The target is a DUF721 domain-containing protein from a Flavobacteriales bacterium. Its site is largely helical, with hydrophobic and polar side chains beside a short loop. The binder is an antibody Fv.

Target sequence: MFRIFYFQHSELVVTRRKKINSLEDILKKISKKPKLKKKLDGVEALDQLNTILGKNLEAYITNKYFQNGIIYIHLSSSVLRSELSYQKQGLVESVNQNIGRKIVKDIVLK

Starting design: VH: QVQLVQSGAEVKKPGSSVKVSCKASGGSLLLTPIHWVRQAPGQGLEWIGRIFFHDGNTNYNQKFKGRATITADKSTSTAYMELSSLRSEDTAVYYCARPDLYISGYLDYWGQGTLVTVSS VL: QIQLTQSPSSLSASVGDRVTITCSASSSIRYLYWYQQKPGKAPKAWIYYTSRLQSGVPSRFSGSGSGTDYTLTISSLQPEDFATYYCQQDKSDEWTFGGGTKVEIK

All structures and effects on binding are computed, and none has been tested experimentally. Numbering is sequential along each chain; binder residues are marked VH or VL, and unmarked residues belong to the target.

## Variant 1: CDR-H1 and H2

VH L29I and VH F53W change residues with no stable target contact, while VH H54Y replaces a ring lying against Y60 and L80. The model expects binding to rise. The tyrosine keeps both contacts and adds packing and a hydrogen bond with S77, although no single mutation can be credited. This variant becomes the parent sequence.

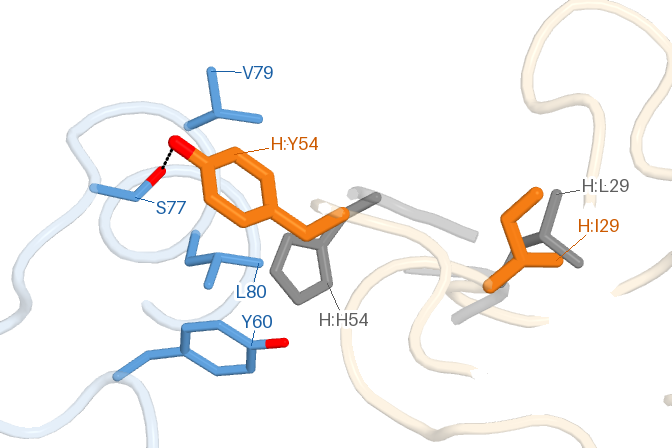
VH H54Y and VH L29I with Y60, S77, V79 and L80, showing old side chains in gray, new ones in orange and target residues in blue. Here and below, any dashes link polar atoms that lie close in one sampled model; the discussion ignores those that don't recur across predictions.

## Variant 2: CDR-L1 and L3

VL R30Y removes a salt bridge to D47, VL D90G alters a residue touching K55, and VL S92M one that only grazes it. Predicted binding is sharply reduced. The complex cannot be modelled reliably; the lost charge pair or a more flexible loop may be responsible.

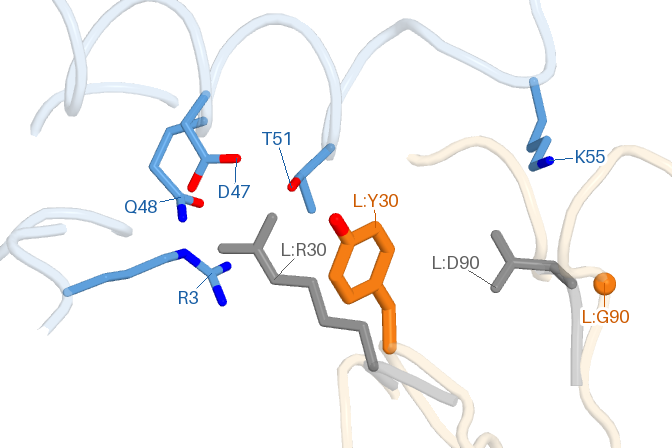
VL R30Y and VL D90G, overlaid on the parent's pose near D47, T51 and K55.

## Variant 3: CDR-H1 and H2

VH L31W enlarges a leucine touching L57, E83 and L84, VH T32E adds charge beside N56, and VH F52S removes a ring from N56 and Y60. The computed outcome is a large loss of binding. No dependable pose emerges, perhaps because crowding and lost packing spoil the fit.

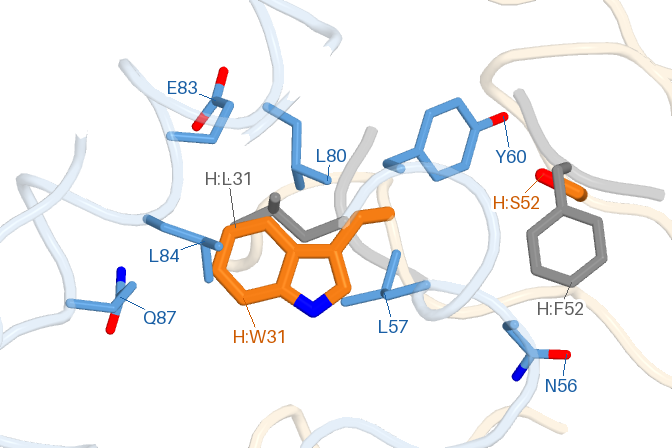
VH L31W and VH F52S with N56, L57, Y60, E83 and L84.

## Variant 4: CDR-H3 and L3

VH L101F replaces a leucine against L53 and Q87, while VL K91D and VL S92D put acids near K55. The variant probably binds as strongly as its parent in the model, and is not kept. The phenylalanine also reaches L57, L84 and L91, but its backbone bond to N56 disappears and VH Y102 leaves I52, so gains and losses may cancel. Neither acid forms a salt bridge.

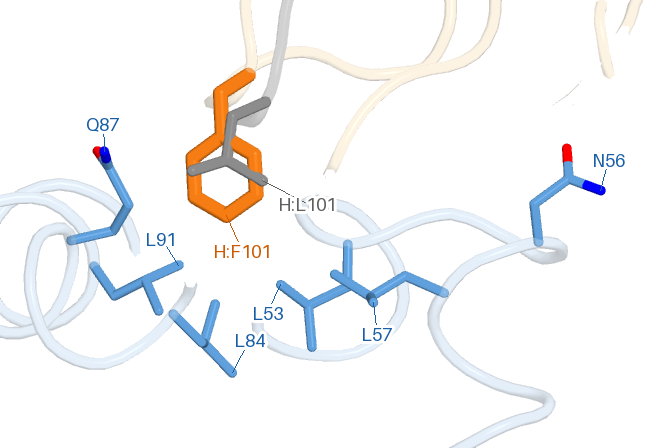
VH L101F with L53, N56, L57, L84, Q87 and L91.

## Variant 5: Three polar VH residues

VH S28G and VH D55E alter hydrogen-bond partners of E83 and Y60, respectively. VH S104T changes a serine bonded to the backbone of T51, I52, G54 and K55. Modelled with the target, this is seemingly a much weaker binder. Its placement is uncertain; threonine's extra methyl may crowd the target loop, though the other mutations could contribute.

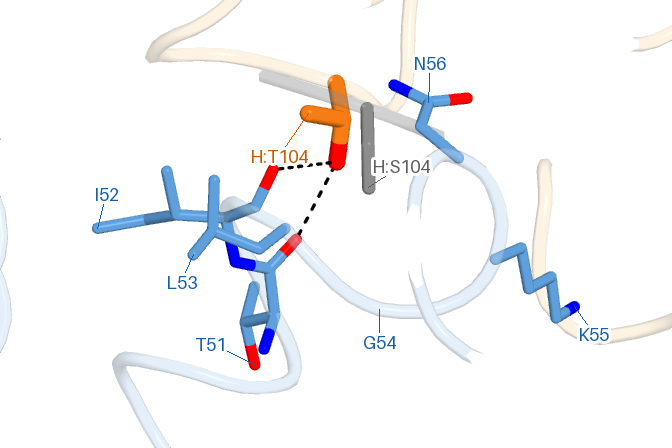
VH S104T beside target residues T51 through N56.

## Variant 6: VL position 92

VL S92T adds a methyl to a serine that only brushes K55. Taken on its own, it appears binding-neutral in the model and is not kept. Threonine makes equally little contact, consistent with a peripheral position.

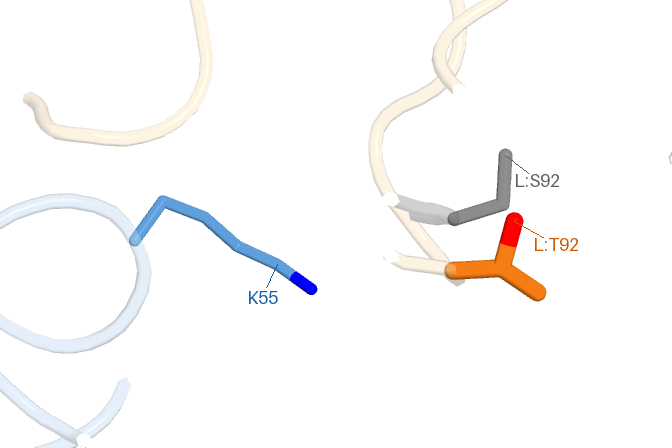
VL S92T beside K55.

## Variant 7: VH position 54

VH Y54H restores histidine where tyrosine touches Y60, S77 and L80. The model expects binding to hold, and the parent sequence stays. Histidine keeps these contacts and the S77 hydrogen bond, suggesting that the gain in variant 1 does not require tyrosine.

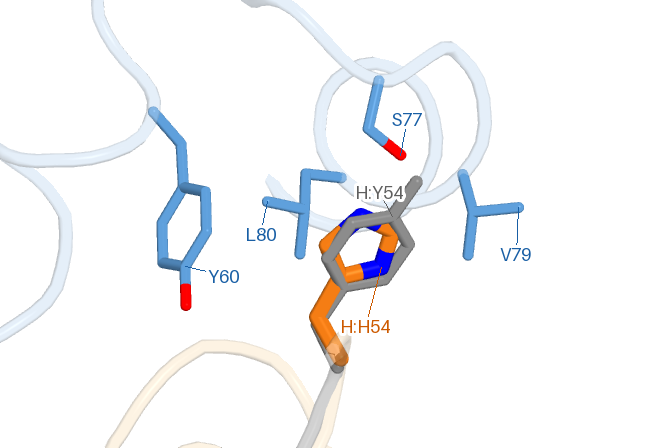
VH Y54H with Y60, S77, V79 and L80.

## Variant 8: CDR-H1, H3 and L1

VH S28H alters the partner of E83, VH S104Y enlarges the serine against the target loop, and VL R30I removes the charge facing D47. Predicted binding is greatly reduced. No reliable complex results, plausibly because tyrosine cannot fit the serine's space and isoleucine cannot form a salt bridge.

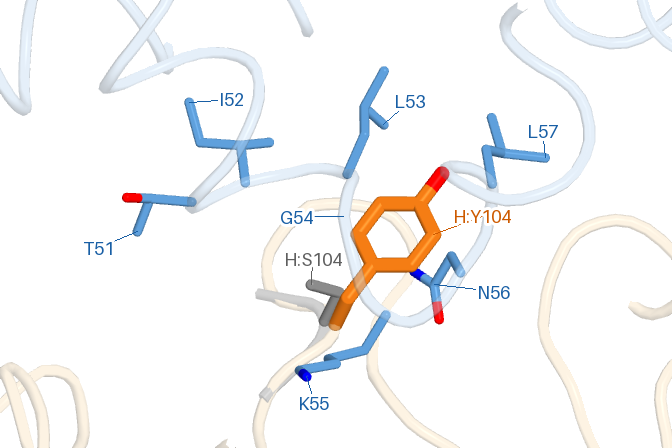
VH S104Y, overlaid on the parent's pose beside T51 through L57.

## Variant 9: CDR-H1, H2 and L3

VH S28N, VH D55V and VL K91Q change residues hydrogen-bonded to E83, Y60 and K55, respectively, the last through its backbone. The computed outcome is a large loss of binding. All three bonds disappear, as do the contacts of VH Y54 with S77 and VH L31 with L57. New backbone bonds from CDR-H2 to Y60 apparently do not compensate.

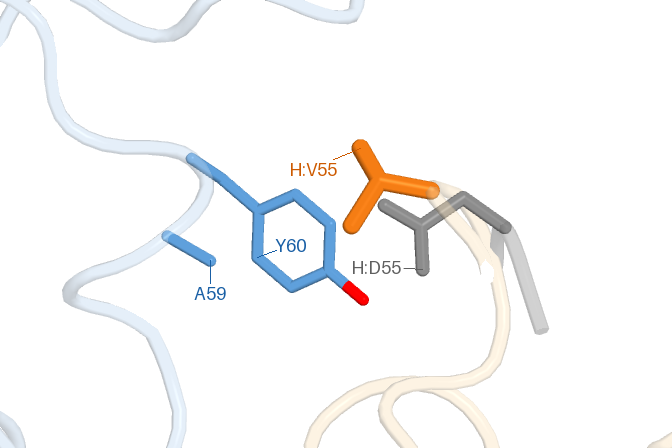
VH D55V with A59 and Y60.

## Variant 10: VH position 108

VH D108A removes a CDR-H3 acid that has no persistent target contact. The variant is predicted to bind more strongly and becomes the parent sequence. Alanine makes no lasting contact either, so contacts do not explain the gain; an effect on loop shape or charge is possible.

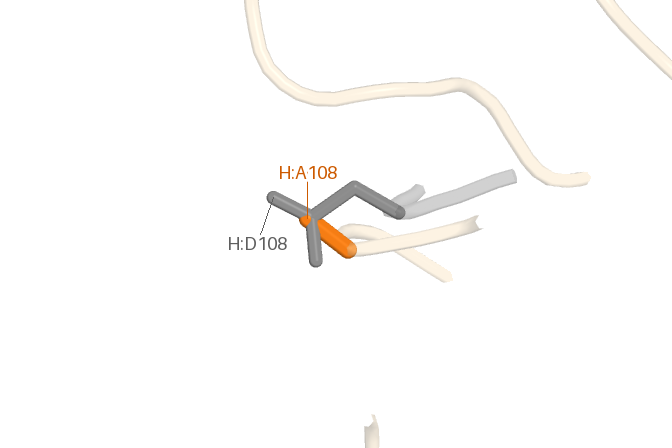
VH D108A, with no target residue near enough to draw.

## Variant 11: CDR-H1, H2 and L1

VH L30V shortens a residue against E83, VH D55F replaces a hydrogen-bond partner of Y60, and VL R30K swaps the base paired with D47. As modelled, this is seemingly a far weaker binder. The E83 contact and salt bridge survive. Phenylalanine touches Y60 and L80 but cannot make the hydrogen bond, and VH F52 and VH Y54 both leave Y60, making disruption there a likely cause.

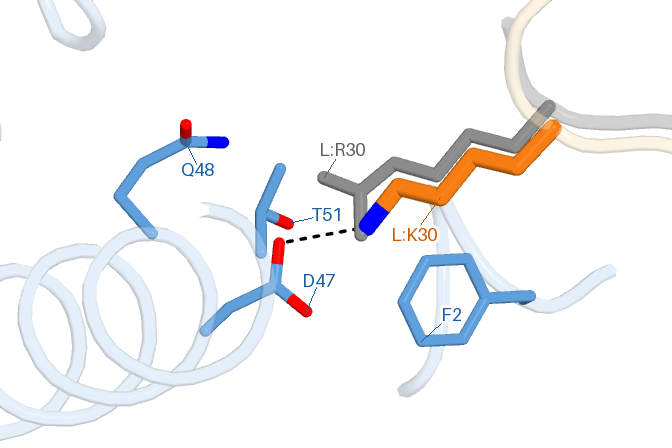
VL R30K with F2, D47, Q48 and T51.

## Variant 12: CDR-H1, H2 and L3

VH I34L and VL E94P change residues without stable target contacts, while VH Y54H replaces the ring now touching Y60, S77, V79 and L80. Together they appear to favor binding in the model, and this becomes the parent sequence. Histidine keeps only Y60 and L80. VH R50 gains contact with K55 and VH S104 packs against G54, while VL K91 loses its bond to K55. Because VH Y54H was neutral earlier, the other mutations may help indirectly, perhaps by shaping the loops.

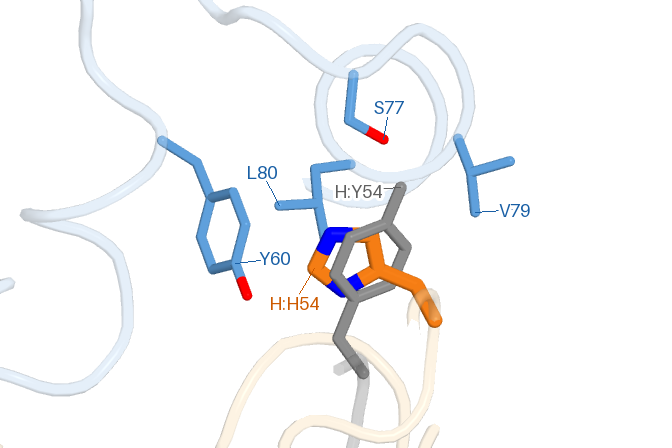
VH Y54H among Y60, S77, V79 and L80.

## Variant 13: VH position 102

VH Y102F removes the hydroxyl from a tyrosine that hydrogen-bonds to Q87 and rests against I52, G90, L91 and S94. The model expects binding to hold, and the mutation is not kept. The packing persists without the Q87 bonds, suggesting that they contribute little.

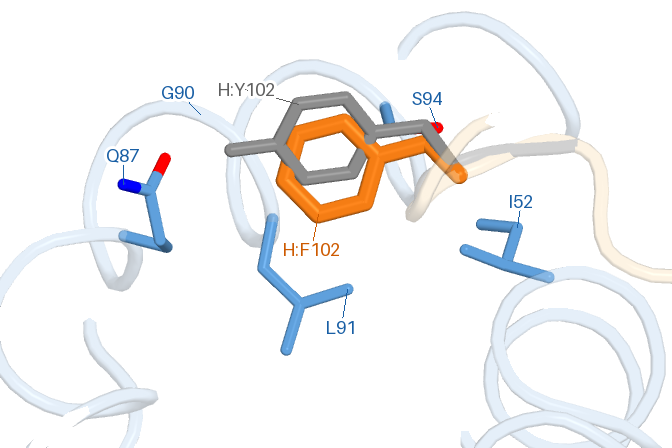
VH Y102F with I52, Q87, G90, L91 and S94.

## Variant 14: CDR-H1 and H2

VH L31S shrinks the leucine against L57, E83 and L84, VH H54A removes the ring against Y60 and L80, and VH N57Y enlarges a residue grazing Y60. Predicted binding is sharply reduced. Serine and tyrosine make only glancing contacts and alanine keeps just L80, so lost packing is the likely cause.

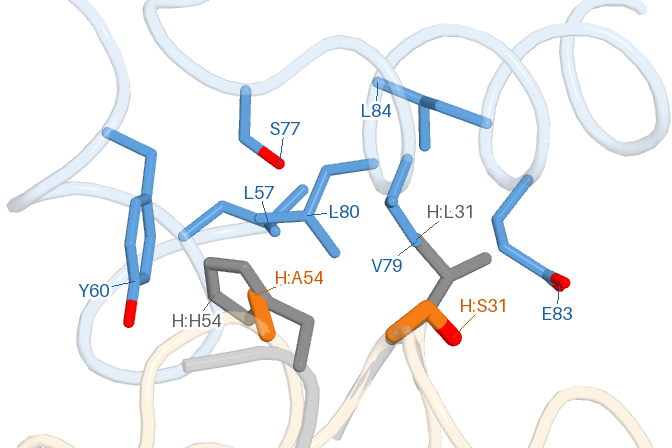
VH L31S and VH H54A with L57, Y60, L80, E83 and L84.

## Variant 15: VH position 102

VH Y102T removes the whole ring from I52, Q87, G90, L91 and S94. The computed outcome is essentially no change in binding, and the parent sequence stays. Threonine retains I52 and S94, while added packing by VH L101 with L53 and L84, and by VL R52 with N98, may compensate.

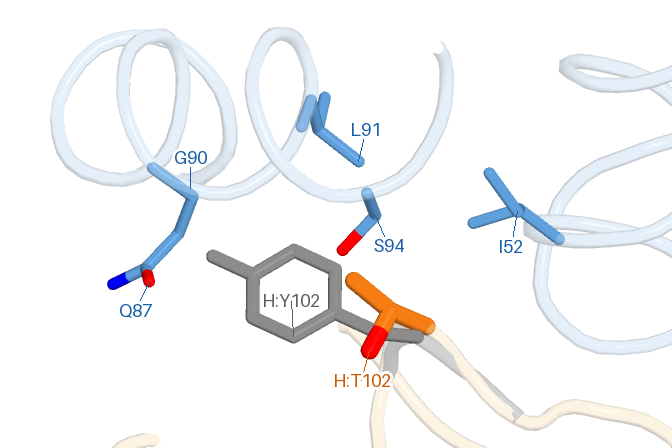
VH Y102T with I52, Q87, G90, L91 and S94.

## Variant 16: VH position 31

VH L31S alone replaces the leucine touching L57, E83 and L84. The variant is predicted to bind less strongly. Serine only brushes N56 and L57, and is probably too small and polar for this largely hydrophobic patch. The loss is smaller than in variant 14, suggesting that the other mutations there add to the cost.

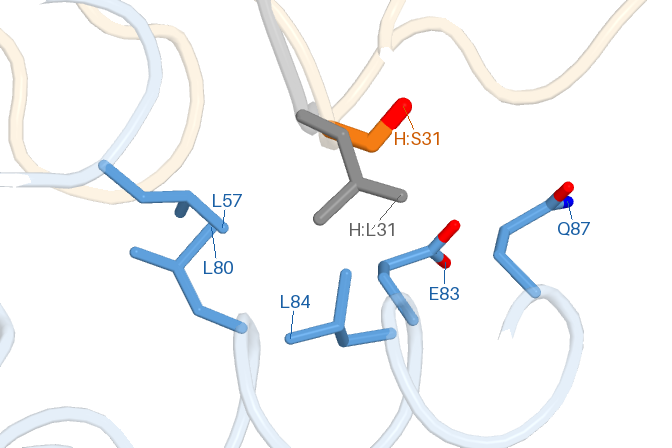
VH L31S with L57, L80, E83, L84 and Q87.

## The resulting design and the target's preferences

Variant 12 is the best overall, with a confidently modelled interface and far better predicted binding than the start. It carries VH L29I, VH I34L, VH F53W, VH D108A and VL E94P. None makes steady target contact, so the benefit is presumably indirect.

Final design: VH: QVQLVQSGAEVKKPGSSVKVSCKASGGSILLTPLHWVRQAPGQGLEWIGRIFWHDGNTNYNQKFKGRATITADKSTSTAYMELSSLRSEDTAVYYCARPDLYISGYLAYWGQGTLVTVSS VL: QIQLTQSPSSLSASVGDRVTITCSASSSIRYLYWYQQKPGKAPKAWIYYTSRLQSGVPSRFSGSGSGTDYTLTISSLQPEDFATYYCQQDKSDPWTFGGGTKVEIK

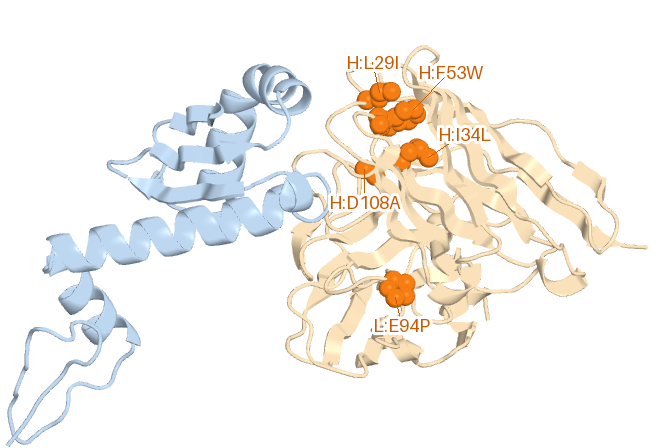
The final complex, with the target pale blue, the binder pale orange and side chains that differ from the start as orange spheres.

The predictions favor a hydrophobic leucine at VH 31 against L57 and L84, the contact best supported by a single mutation. Around Y60 they favor phenylalanine at VH 52, histidine or tyrosine at VH 54, and a hydrogen-bonding aspartate at VH 55. They also favor small serines at VH 104, against the target backbone, and VH 28, facing E83, with a positive charge at VL 30 for D47. These preferences rest mostly on combined mutations and are less certain.

VH 102 tolerates tyrosine, phenylalanine or threonine, and VL 92 accepts small substitutions. The predictions argue against stripping the packing at VH 31, enlarging VH 104, or disturbing the polar contacts with D47, Y60 and E83, and favor preserving these while varying the loop residues behind them.